# Mutating a minibinder against a DUF4254 protein

A tryptophan, with its broad aromatic ring and a nitrogen that can donate a hydrogen bond, sits on one helix of the binding site. Aliphatic and charged side chains line the helices around it, with loops alongside. The target was a DUF4254 domain-containing protein from a Gammaproteobacteria bacterium, and the binder had 82 residues.

Target sequence: MKPTVPAALRTLKASLEEHVIPELESGFARGQAGQIALTLEWLAAGWVEPLQTVRAGNHAIRDKLTAVRDALNDLTETDAEGEAHWSSTRNRLAEVLDLSIDDTIEAQEIDRDQLITLMDELVVAAGIPVNAQEPTGTLWRALVSSLEVYAAEETHYGPIPLPEEHWER

Starting binder: MKILAFKLRDNSVGIIEDDDDGTTYLIIGRFEEDNTKFHIIRSKDGKPDYSISVETDIKRDDIDDIDEFAEIAIDLKDELFD

Folding the sequences together gives this model.
């Protein structure tokens, strides 16, 4: 059995404290290594909590997107122009919402990326001219609510970086 | 008034501004090579009633962080929805 992540982190901490720090001559280097050891312990102790935090955020976003899906279903059932405009996005949203996501940080981060992509697609579709494809009040409120939850979850991890510049010349 | 910011995938950043009178603005800035295109959607009492797209000569490199982007976006919205 491979060690768990907390066990591996604590093994690194122990190695640092028992075999590296005593060999360091500099008080500054020992201080820095001590901070690393504390960080390893904090990560090990909270390992399940960081995963649960990402998963809880994904659940909150998915709950709001479920309301978007329901609003899109209603819109596309009652309006042929709505069906033509939204059907592809509605179907993809339903497919993503039906996925079962594993309880690993990797799977939850992949899920977050999918949810962000869906929200971007929804925003683009909703931002096409006011006169033709405006969301209904219910759809609009659900979409804005999903973005609000997403924005709140993004601030848990520090400042939001602006997109990197990518040019093809 | 409540202001939230979020990042989207296609070189886009979004701002939601909720005003005290039930007006909500969704502002999406999309960065392009030498400009930034803004899409602004206004809603009142939860219903979208107007939107505008505007291209500006604002460049990604002229913006330091998300807080500065938000200030620019809201100032532009105020100018357009005066």
């Amino acid at each position: 059995m491979k060690p768990t992540v907390p066990a591996a982190l604590r093994t690194l901490k122990a190695s640092l404290e028992e075999h590296v720090i005593p060999e360091l001559e500099s008080g500054f280097a020992r201080g820095q290594a001590g901070q690393i050891a504390l960080t390893l312990e904090w990560l090990a102790a909270g390992w399940v909590e960081p995963l649960q935090t990402v998963r809880a955020g994904n659940h909150a976003i998915r709950d709001k997107l479920t309301a978007v899906r329901d609003a899109l279903n209603d819109l596309t059932e009652t309006d042929a122009e709505g069906e033509a405009h939204w059907s592809s996005t509605r179907n993809r949203l339903a497919e993503v919402l039906d996925l079962s996501i594993d309880d690993t940080i990797e799977a939850q981060e992949i899920d977050r990326d999918q949810l962000i992509t869906l929200m971007d697609e929804l925003v683009v579709a909703a931002g096409i001219p006011v006169n033709a494809q405006e969301p209904t009040g219910t759809l609009w409120r659900a979409l804005v609510s999903s973005l609000e939850v997403y924005a709140a979850e993004e601030t848990h991890y520090g400042p939001i970086p602006l997109p990197e510049e990518h040019w093809e010349r | 008034m409540k202001i939230l910011a979020f990042k989207l995938r296609d070189n886009s950043v979004g701002i939601i501004e909720d005003d005290d009178d039930g007006t909500t603005y969704l502002i999406i800035g999309r960065f392009e090579e030498d400009n930034t295109k803004f899409h602004i959607i206004r809603s009142k009492d939860g219903k979208p009633d107007y939107s505008i797209s505007v291209e500006t000569d604002i460049k990604r490199d002229d913006i330091d962080d998300i807080d500065e982007f938000a200030e620019i976006a809201i100032d532009l919205k105020d100018e357009l929805f005066d």

Every structure and binding outcome here was predicted by computer, and none was measured. Each variant was built on the best design so far, called the reference, and compared with it. All mutations were in the binder, and residues numbered above 100, including that tryptophan, Trp140, belong to the target.

## G46D

The binder's loop residue Gly46 only grazed target Gly137, Trp140 and Arg141. Aspartate was predicted to be tolerated, ranking about level, and was not kept. It formed a salt bridge with Arg141, but an exposed ion pair may barely repay the cost of displacing water.

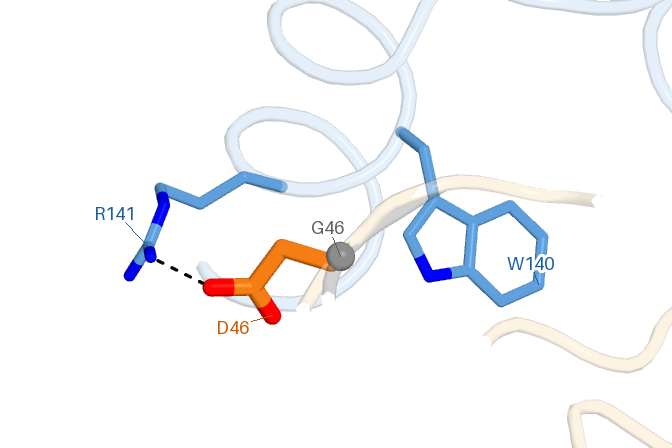
G46D near target Trp140 and Arg141, with the old side chain gray, the new one orange and target residues blue. Throughout, dashed lines are the polar contacts of just the one model drawn; a bond that most other predictions lack is treated as absent in the text.

## R9L+D49L

Arg9, in a binder loop, rested against Thr117, while Asp49 on strand 5 brushed Glu134. With leucine at both positions, the variant ranked far worse and had no reliable pose. Leucine may suit these polar neighbours poorly, though neither mutation could be blamed individually.

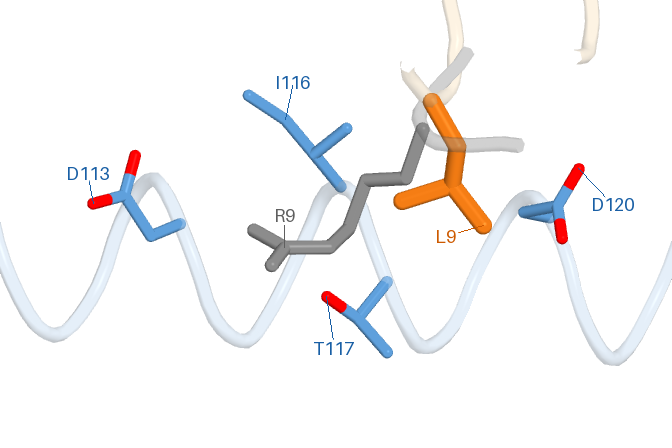
R9L with target Asp113, Ile116, Thr117 and Asp120.

## T24E+S43A+G46D

Thr24 on strand 3 hardly reached Val144, Ser43 on strand 4 lay against Trp140 and hydrogen-bonded to it, and Gly46 made only glancing contact. This variant was predicted to bind better and became the reference.

In a shifted pose, Glu24 took over the hydrogen bond to Trp140, while Ala43 still packed on the ring. Glu24 and Asp46 both formed salt bridges with Arg141. These gains apparently outweighed Glu24's proximity to the like-charged Glu148 and lost packing on Thr117 and Pro163. Since G46D alone had changed little, the benefit probably needed at least one of the other mutations.

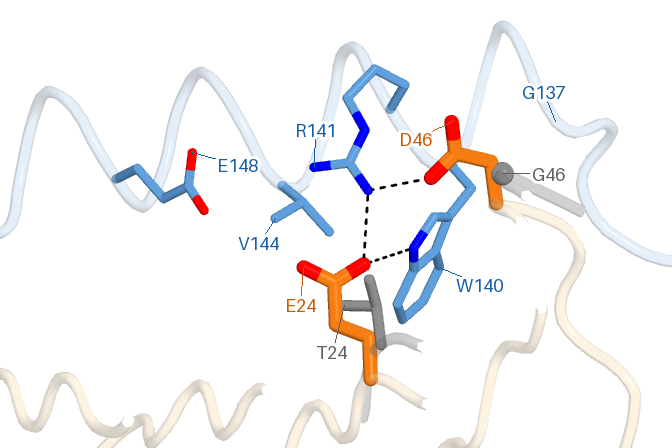
T24E and G46D with target Gly137, Trp140, Arg141, Val144 and Glu148.

## L4W+L8E

Both leucines lay on strand 1, Leu4 against Glu148 and Ala151, and Leu8 against Asp120. The pair was predicted to be severely damaging, leaving no trustworthy placement of the binder. Tryptophan may have been too bulky, or glutamate may have been repelled by Asp120.

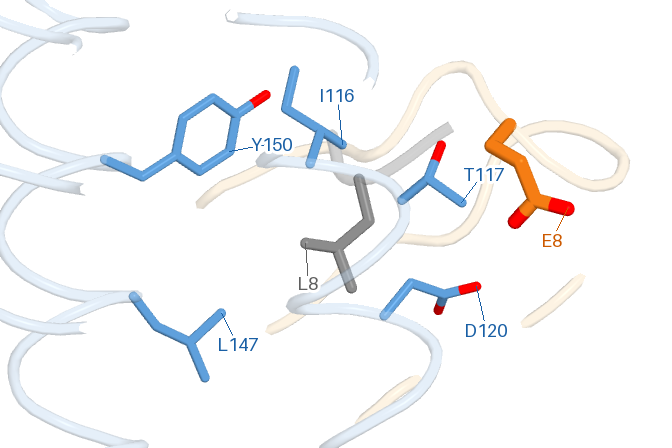
L8E, laid onto the earlier design's pose, with target Ile116, Thr117, Asp120, Leu147 and Tyr150.

## F6K+V13N+R60F

Phe6 on strand 1 covered Leu147, Tyr150 and Ala151. Val13 on strand 2 touched Trp167, and Arg60 on helix 1 skimmed Trp167, Glu168 and Arg169. Predicted affinity was far lower, and the binding mode was uncertain. Putting lysine on a hydrophobic patch was a plausible cause, but the other mutations could also have contributed.

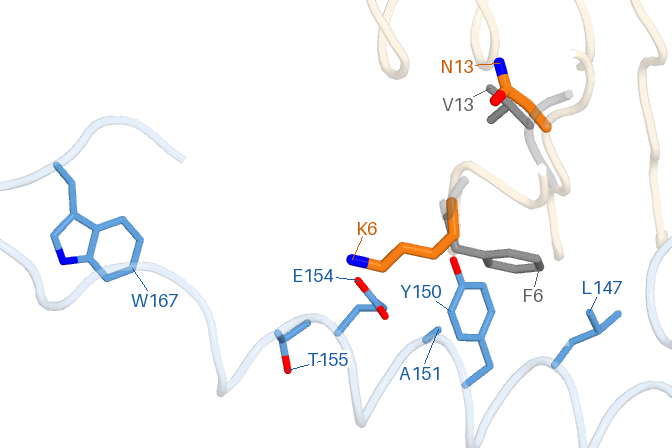
F6K and V13N with target Leu147, Tyr150, Ala151, Glu154, Thr155 and Trp167.

## A43Q+D64Y

Ala43 sat against Trp140, and Asp64 on helix 1 just reached Trp167. The variant underperformed in silico. As the pose moved, Gln43 left Trp140 and only brushed Val144, while Tyr64 found no lasting partner. Arg9 regained Thr117, but the Glu24 hydrogen bond to Trp140 and the Asp46 salt bridge disappeared. Glutamine may have been too long for a spot where serine and alanine had fitted.

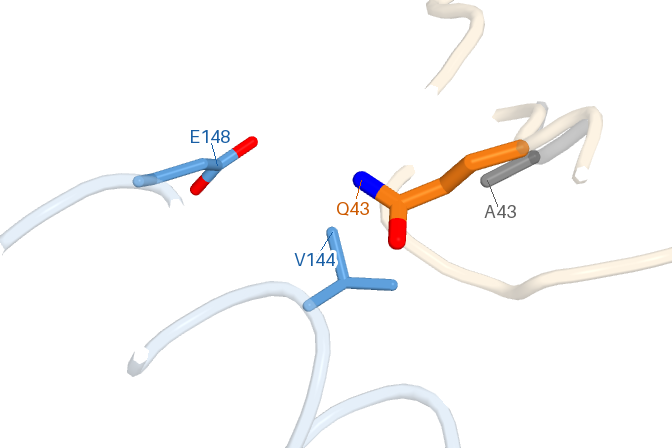
A43Q, with the old binder laid onto the new pose, beside target Val144 and Glu148.

## I16V+E24F+I41Q

Ile16 on strand 2 packed against Val144 and Leu147, Glu24 bonded to Trp140 and Arg141, and Ile41 on strand 4 contacted Gly127 and Trp140. Together the mutations ranked much worse, without a dependable pose. They trimmed one hydrophobic side chain, made another polar and removed Glu24's carboxylate, any of which might have mattered.

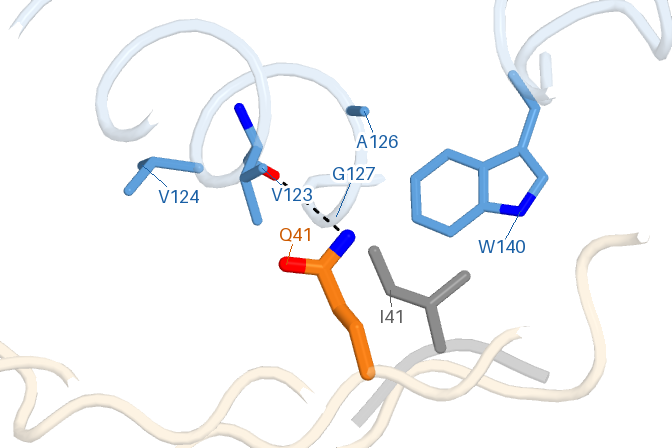
I41Q with target Val123, Val124, Ala126, Gly127 and Trp140.

## P48Y+S51E

On strand 5, Pro48 leaned on Trp140 and Ser51 hydrogen-bonded to the backbone of Gly127. This variant was predicted to bind worse. The binder shifted, Tyr48 held no steady contact, and Glu51 exchanged the hydrogen bond for packing on Pro129. The rigid tyrosine ring may have fitted poorly beside Trp140, or the lost bond may have been the cost.

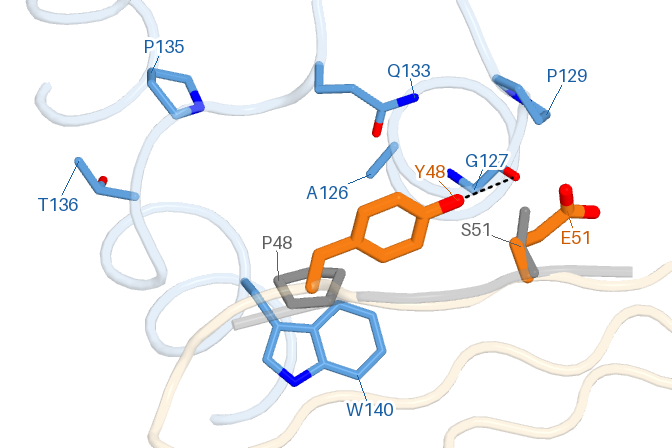
S51E and P48Y with target Ala126, Gly127, Pro129, Pro135 and Trp140.

## E17K+P48M

Glu17 on strand 2 had no consistent target partner, and Pro48 touched Trp140. The combination was predicted to be advantageous and became the reference.

Lys17 formed a salt bridge with Glu148, although it also approached the like-charged Arg141. Flexible Met48 reached Leu139 as well as Trp140. The adjusted pose also eased the close approach of binder Asp18 and Glu24 to Glu148. Better charge matching and broader hydrophobic contact could both have helped.

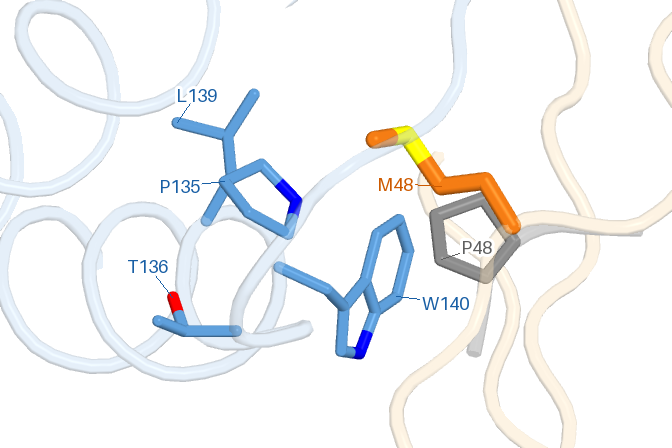
P48M with target Pro135, Thr136, Leu139 and Trp140.

## L26F+I41W

Leu26 on strand 3 contacted Trp140, as did Ile41, which also lay against Ala126 and Gly127. Enlarging both made the design rank far worse, and no credible pose emerged. The aromatic rings probably overfilled the space between the binder's sheet and the target's helices.

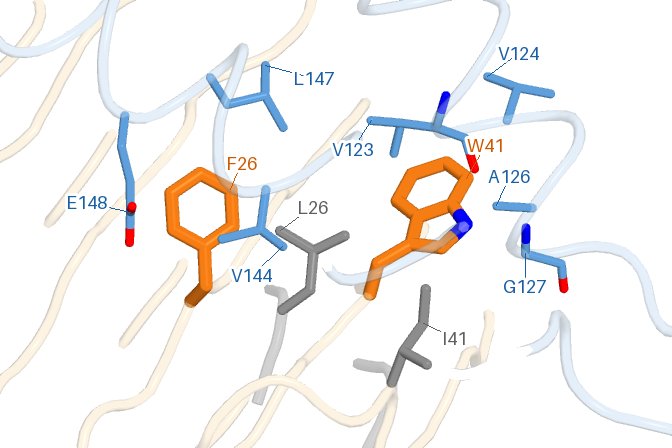
I41W and L26F with target Val123, Ala126, Gly127, Val144 and Leu147.

## D49R

Asp49 made no persistent target contact in the reference. The arginine variant outperformed it in silico and took its place.

Arg49 made no persistent contact either, but the pose shifted. Binder Arg9 gained a salt bridge with Asp113 and packing on Ile116, and binder His39 hydrogen-bonded to the backbone of Gly127. Reversing a charge might have helped indirectly near this acid-rich surface, but contacts at position 49 did not explain the gain.

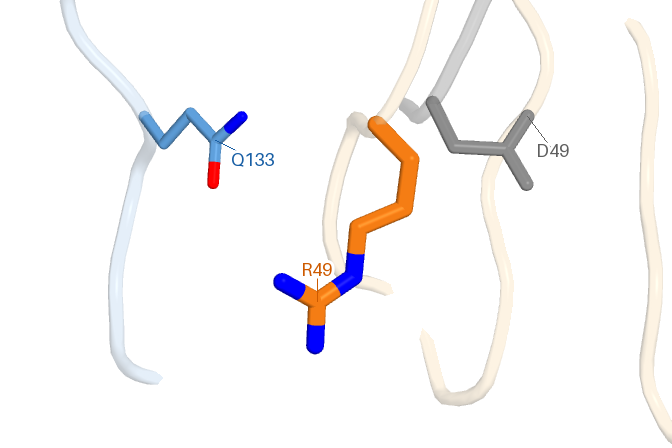
D49R near target Gln133.

## K17Y+D46G+I74L

Lys17 paired with Glu148 and lay near Arg141. Asp46 formed a salt bridge with Arg141 and touched Gly137 and Trp140, while Ile74 on helix 2 met Trp167 and Arg169. Predicted affinity fell sharply.

Tyr17 and Leu74 kept no steady contacts, and Gly46 barely reached the target. In the altered pose, binder Ile16 gained Val144 and Leu147, but Leu8 left Met119, Val123 and Tyr150. The lost salt bridges and packing probably acted together, since position 46 alone had earlier made little difference.

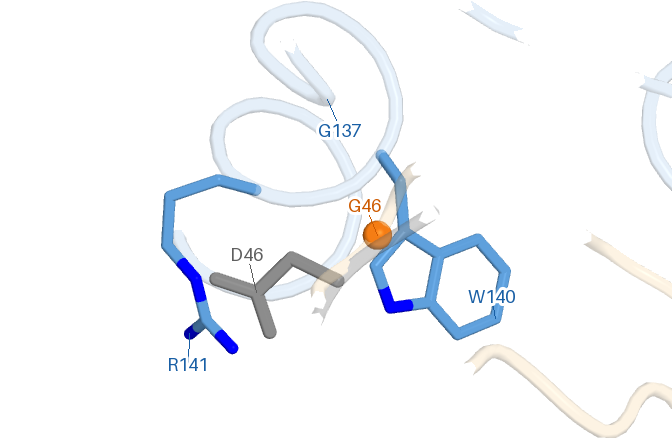
D46G with target Gly137, Trp140 and Arg141.

## D10K

Asp10, in the loop beside Arg9, had no regular target partner. Lysine there was predicted to bind much worse. It did form a salt bridge with Glu168, and the shifted binder gained packing on Pro163 and Leu147. However, Arg9 lost Asp113 and Ile116, and Leu8 lost Met119. The new ion pair may have drawn the loop away from more valuable contacts.

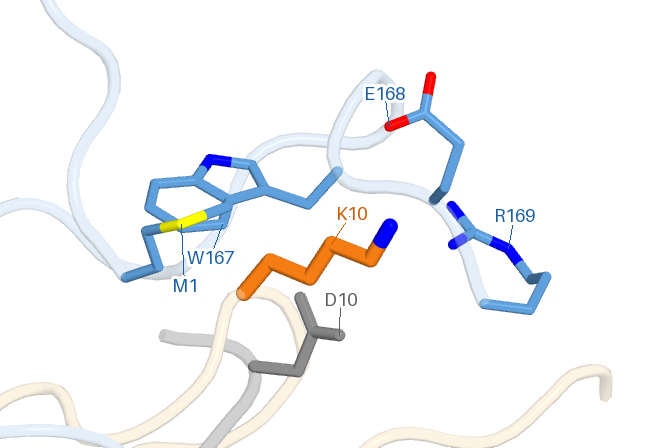
D10K, with the old binder laid onto the new pose, beside target Met1, Trp167, Glu168 and Arg169.

## M48P+E68K

Met48 spanned Leu139 and Trp140, whereas Glu68 on helix 2 had no stable contact. The variant underperformed by a wide margin in silico. Pro48 touched Pro135 and Trp140 but missed Leu139, and Lys68 found no partner. As the binder moved, Leu8 lost Met119 and Tyr150, and Arg9 lost its salt bridge with Asp113. Shortening residue 48 may have unsettled distant contacts, although E68K remained a possible cause.

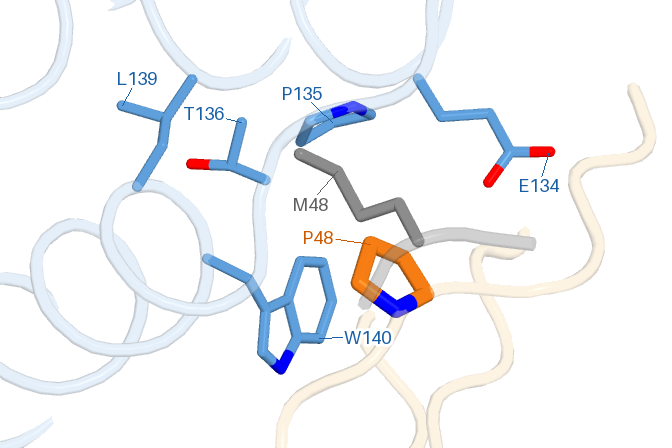
M48P with target Glu134, Pro135, Thr136, Leu139 and Trp140.

## D10K+M48P+I58V

Of these binder residues, only Met48 held steady contacts, with Leu139 and Trp140, while Asp10 and Ile58 lay in loops. The combination ranked far below the reference. Lys10 packed on Glu168, Pro48 again missed Leu139, and Val58 stayed unengaged. The changed pose separated Leu4 from Ala151, and Leu8 from Met119 and Tyr150. D10K alone had been enough for a large predicted loss, so the other mutations' share was unclear.

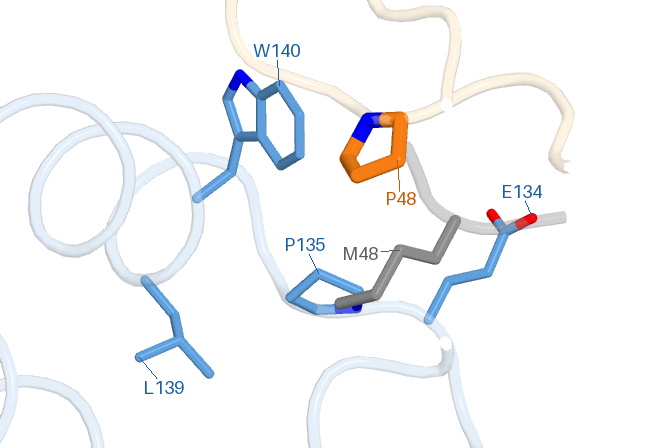
M48P with target Glu134, Pro135, Leu139 and Trp140.

## M48P

Here only Met48, the binder's contact with Leu139 and Trp140, was changed. Proline was predicted to be highly damaging, and no convincing pose remained. It has a short reach and lacks the backbone NH that strands use for hydrogen bonding. Earlier designs had accommodated it, so the dependence on residue 48 probably reflected this reference's sequence and pose.

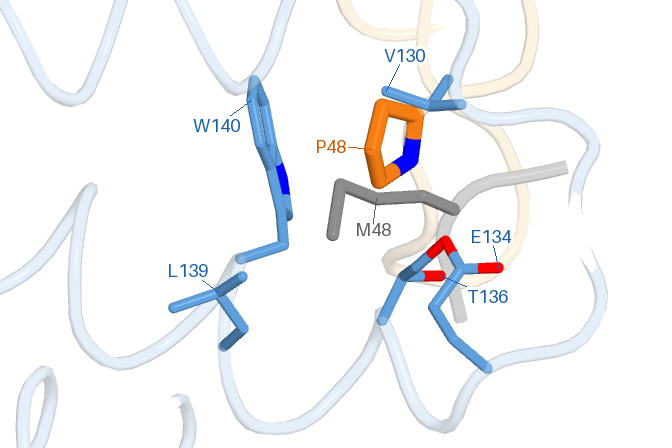
M48P with target Val130, Glu134, Thr136, Leu139 and Trp140.

## M48I+I66D

Met48 lay against Leu139 and Trp140, and Ile66 on helix 2 had no lasting target contact. These mutations were predicted to be tolerated, with little change in rank, and the reference stayed.

Ile48 kept Trp140 but not Leu139, and Asp66 remained unengaged. Binder Asp10 and Asn11 gained backbone hydrogen bonds to Asp120, while Arg9 and Asp46 lost some packing. Contact with Leu139 thus seemed dispensable, and an aliphatic side chain compatible with the strand may have been enough.

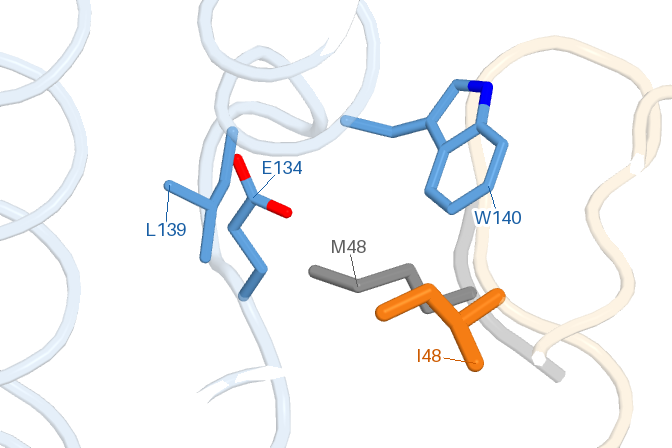
M48I with target Glu134, Leu139 and Trp140.

## The resulting design

The best design overall was the D49R variant, carrying E17K+T24E+S43A+G46D+P48M+D49R. It ranked far better than the start and had a confidently predicted interface.

Final binder: MKILAFKLRDNSVGIIKDDDDGTEYLIIGRFEEDNTKFHIIRAKDDKMRYSISVETDIKRDDIDDIDEFAEIAIDLKDELFD

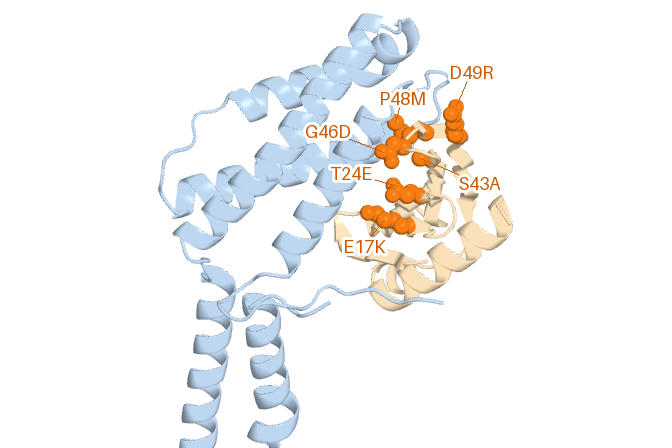
The final complex, with the target pale blue, the binder pale orange and side chains that differ from the start as orange spheres.

## What this target wants from a binder

The predictions favored surrounding target Trp140 with modest hydrophobic side chains: binder Leu26, Ile41, a small residue at 43, and methionine or perhaps isoleucine at 48. Binder Leu4, Phe6 and Leu8 extended the packing across Met119, Val123, Leu147, Tyr150 and Ala151, and Ile74 met Trp167.

Around that packing, the predictions favored matched charges. Acidic binder residues at 24 and 46 faced Arg141, with Glu24 also accepting a hydrogen bond from Trp140. Lys17 paired with Glu148, Arg9 with Asp113, and Arg30 with Asp120. Arginine was preferred over aspartate at 49 despite making no steady contact.

The clearest changes to avoid were lysine at 10 and a return to proline at 48. Variants with aromatic bulk at 26 and 41, or charges at 6 and 8, also ranked poorly, though those mutations were never isolated. A new salt bridge alone did not ensure higher predicted affinity, especially when the binder gave up established contacts to make it.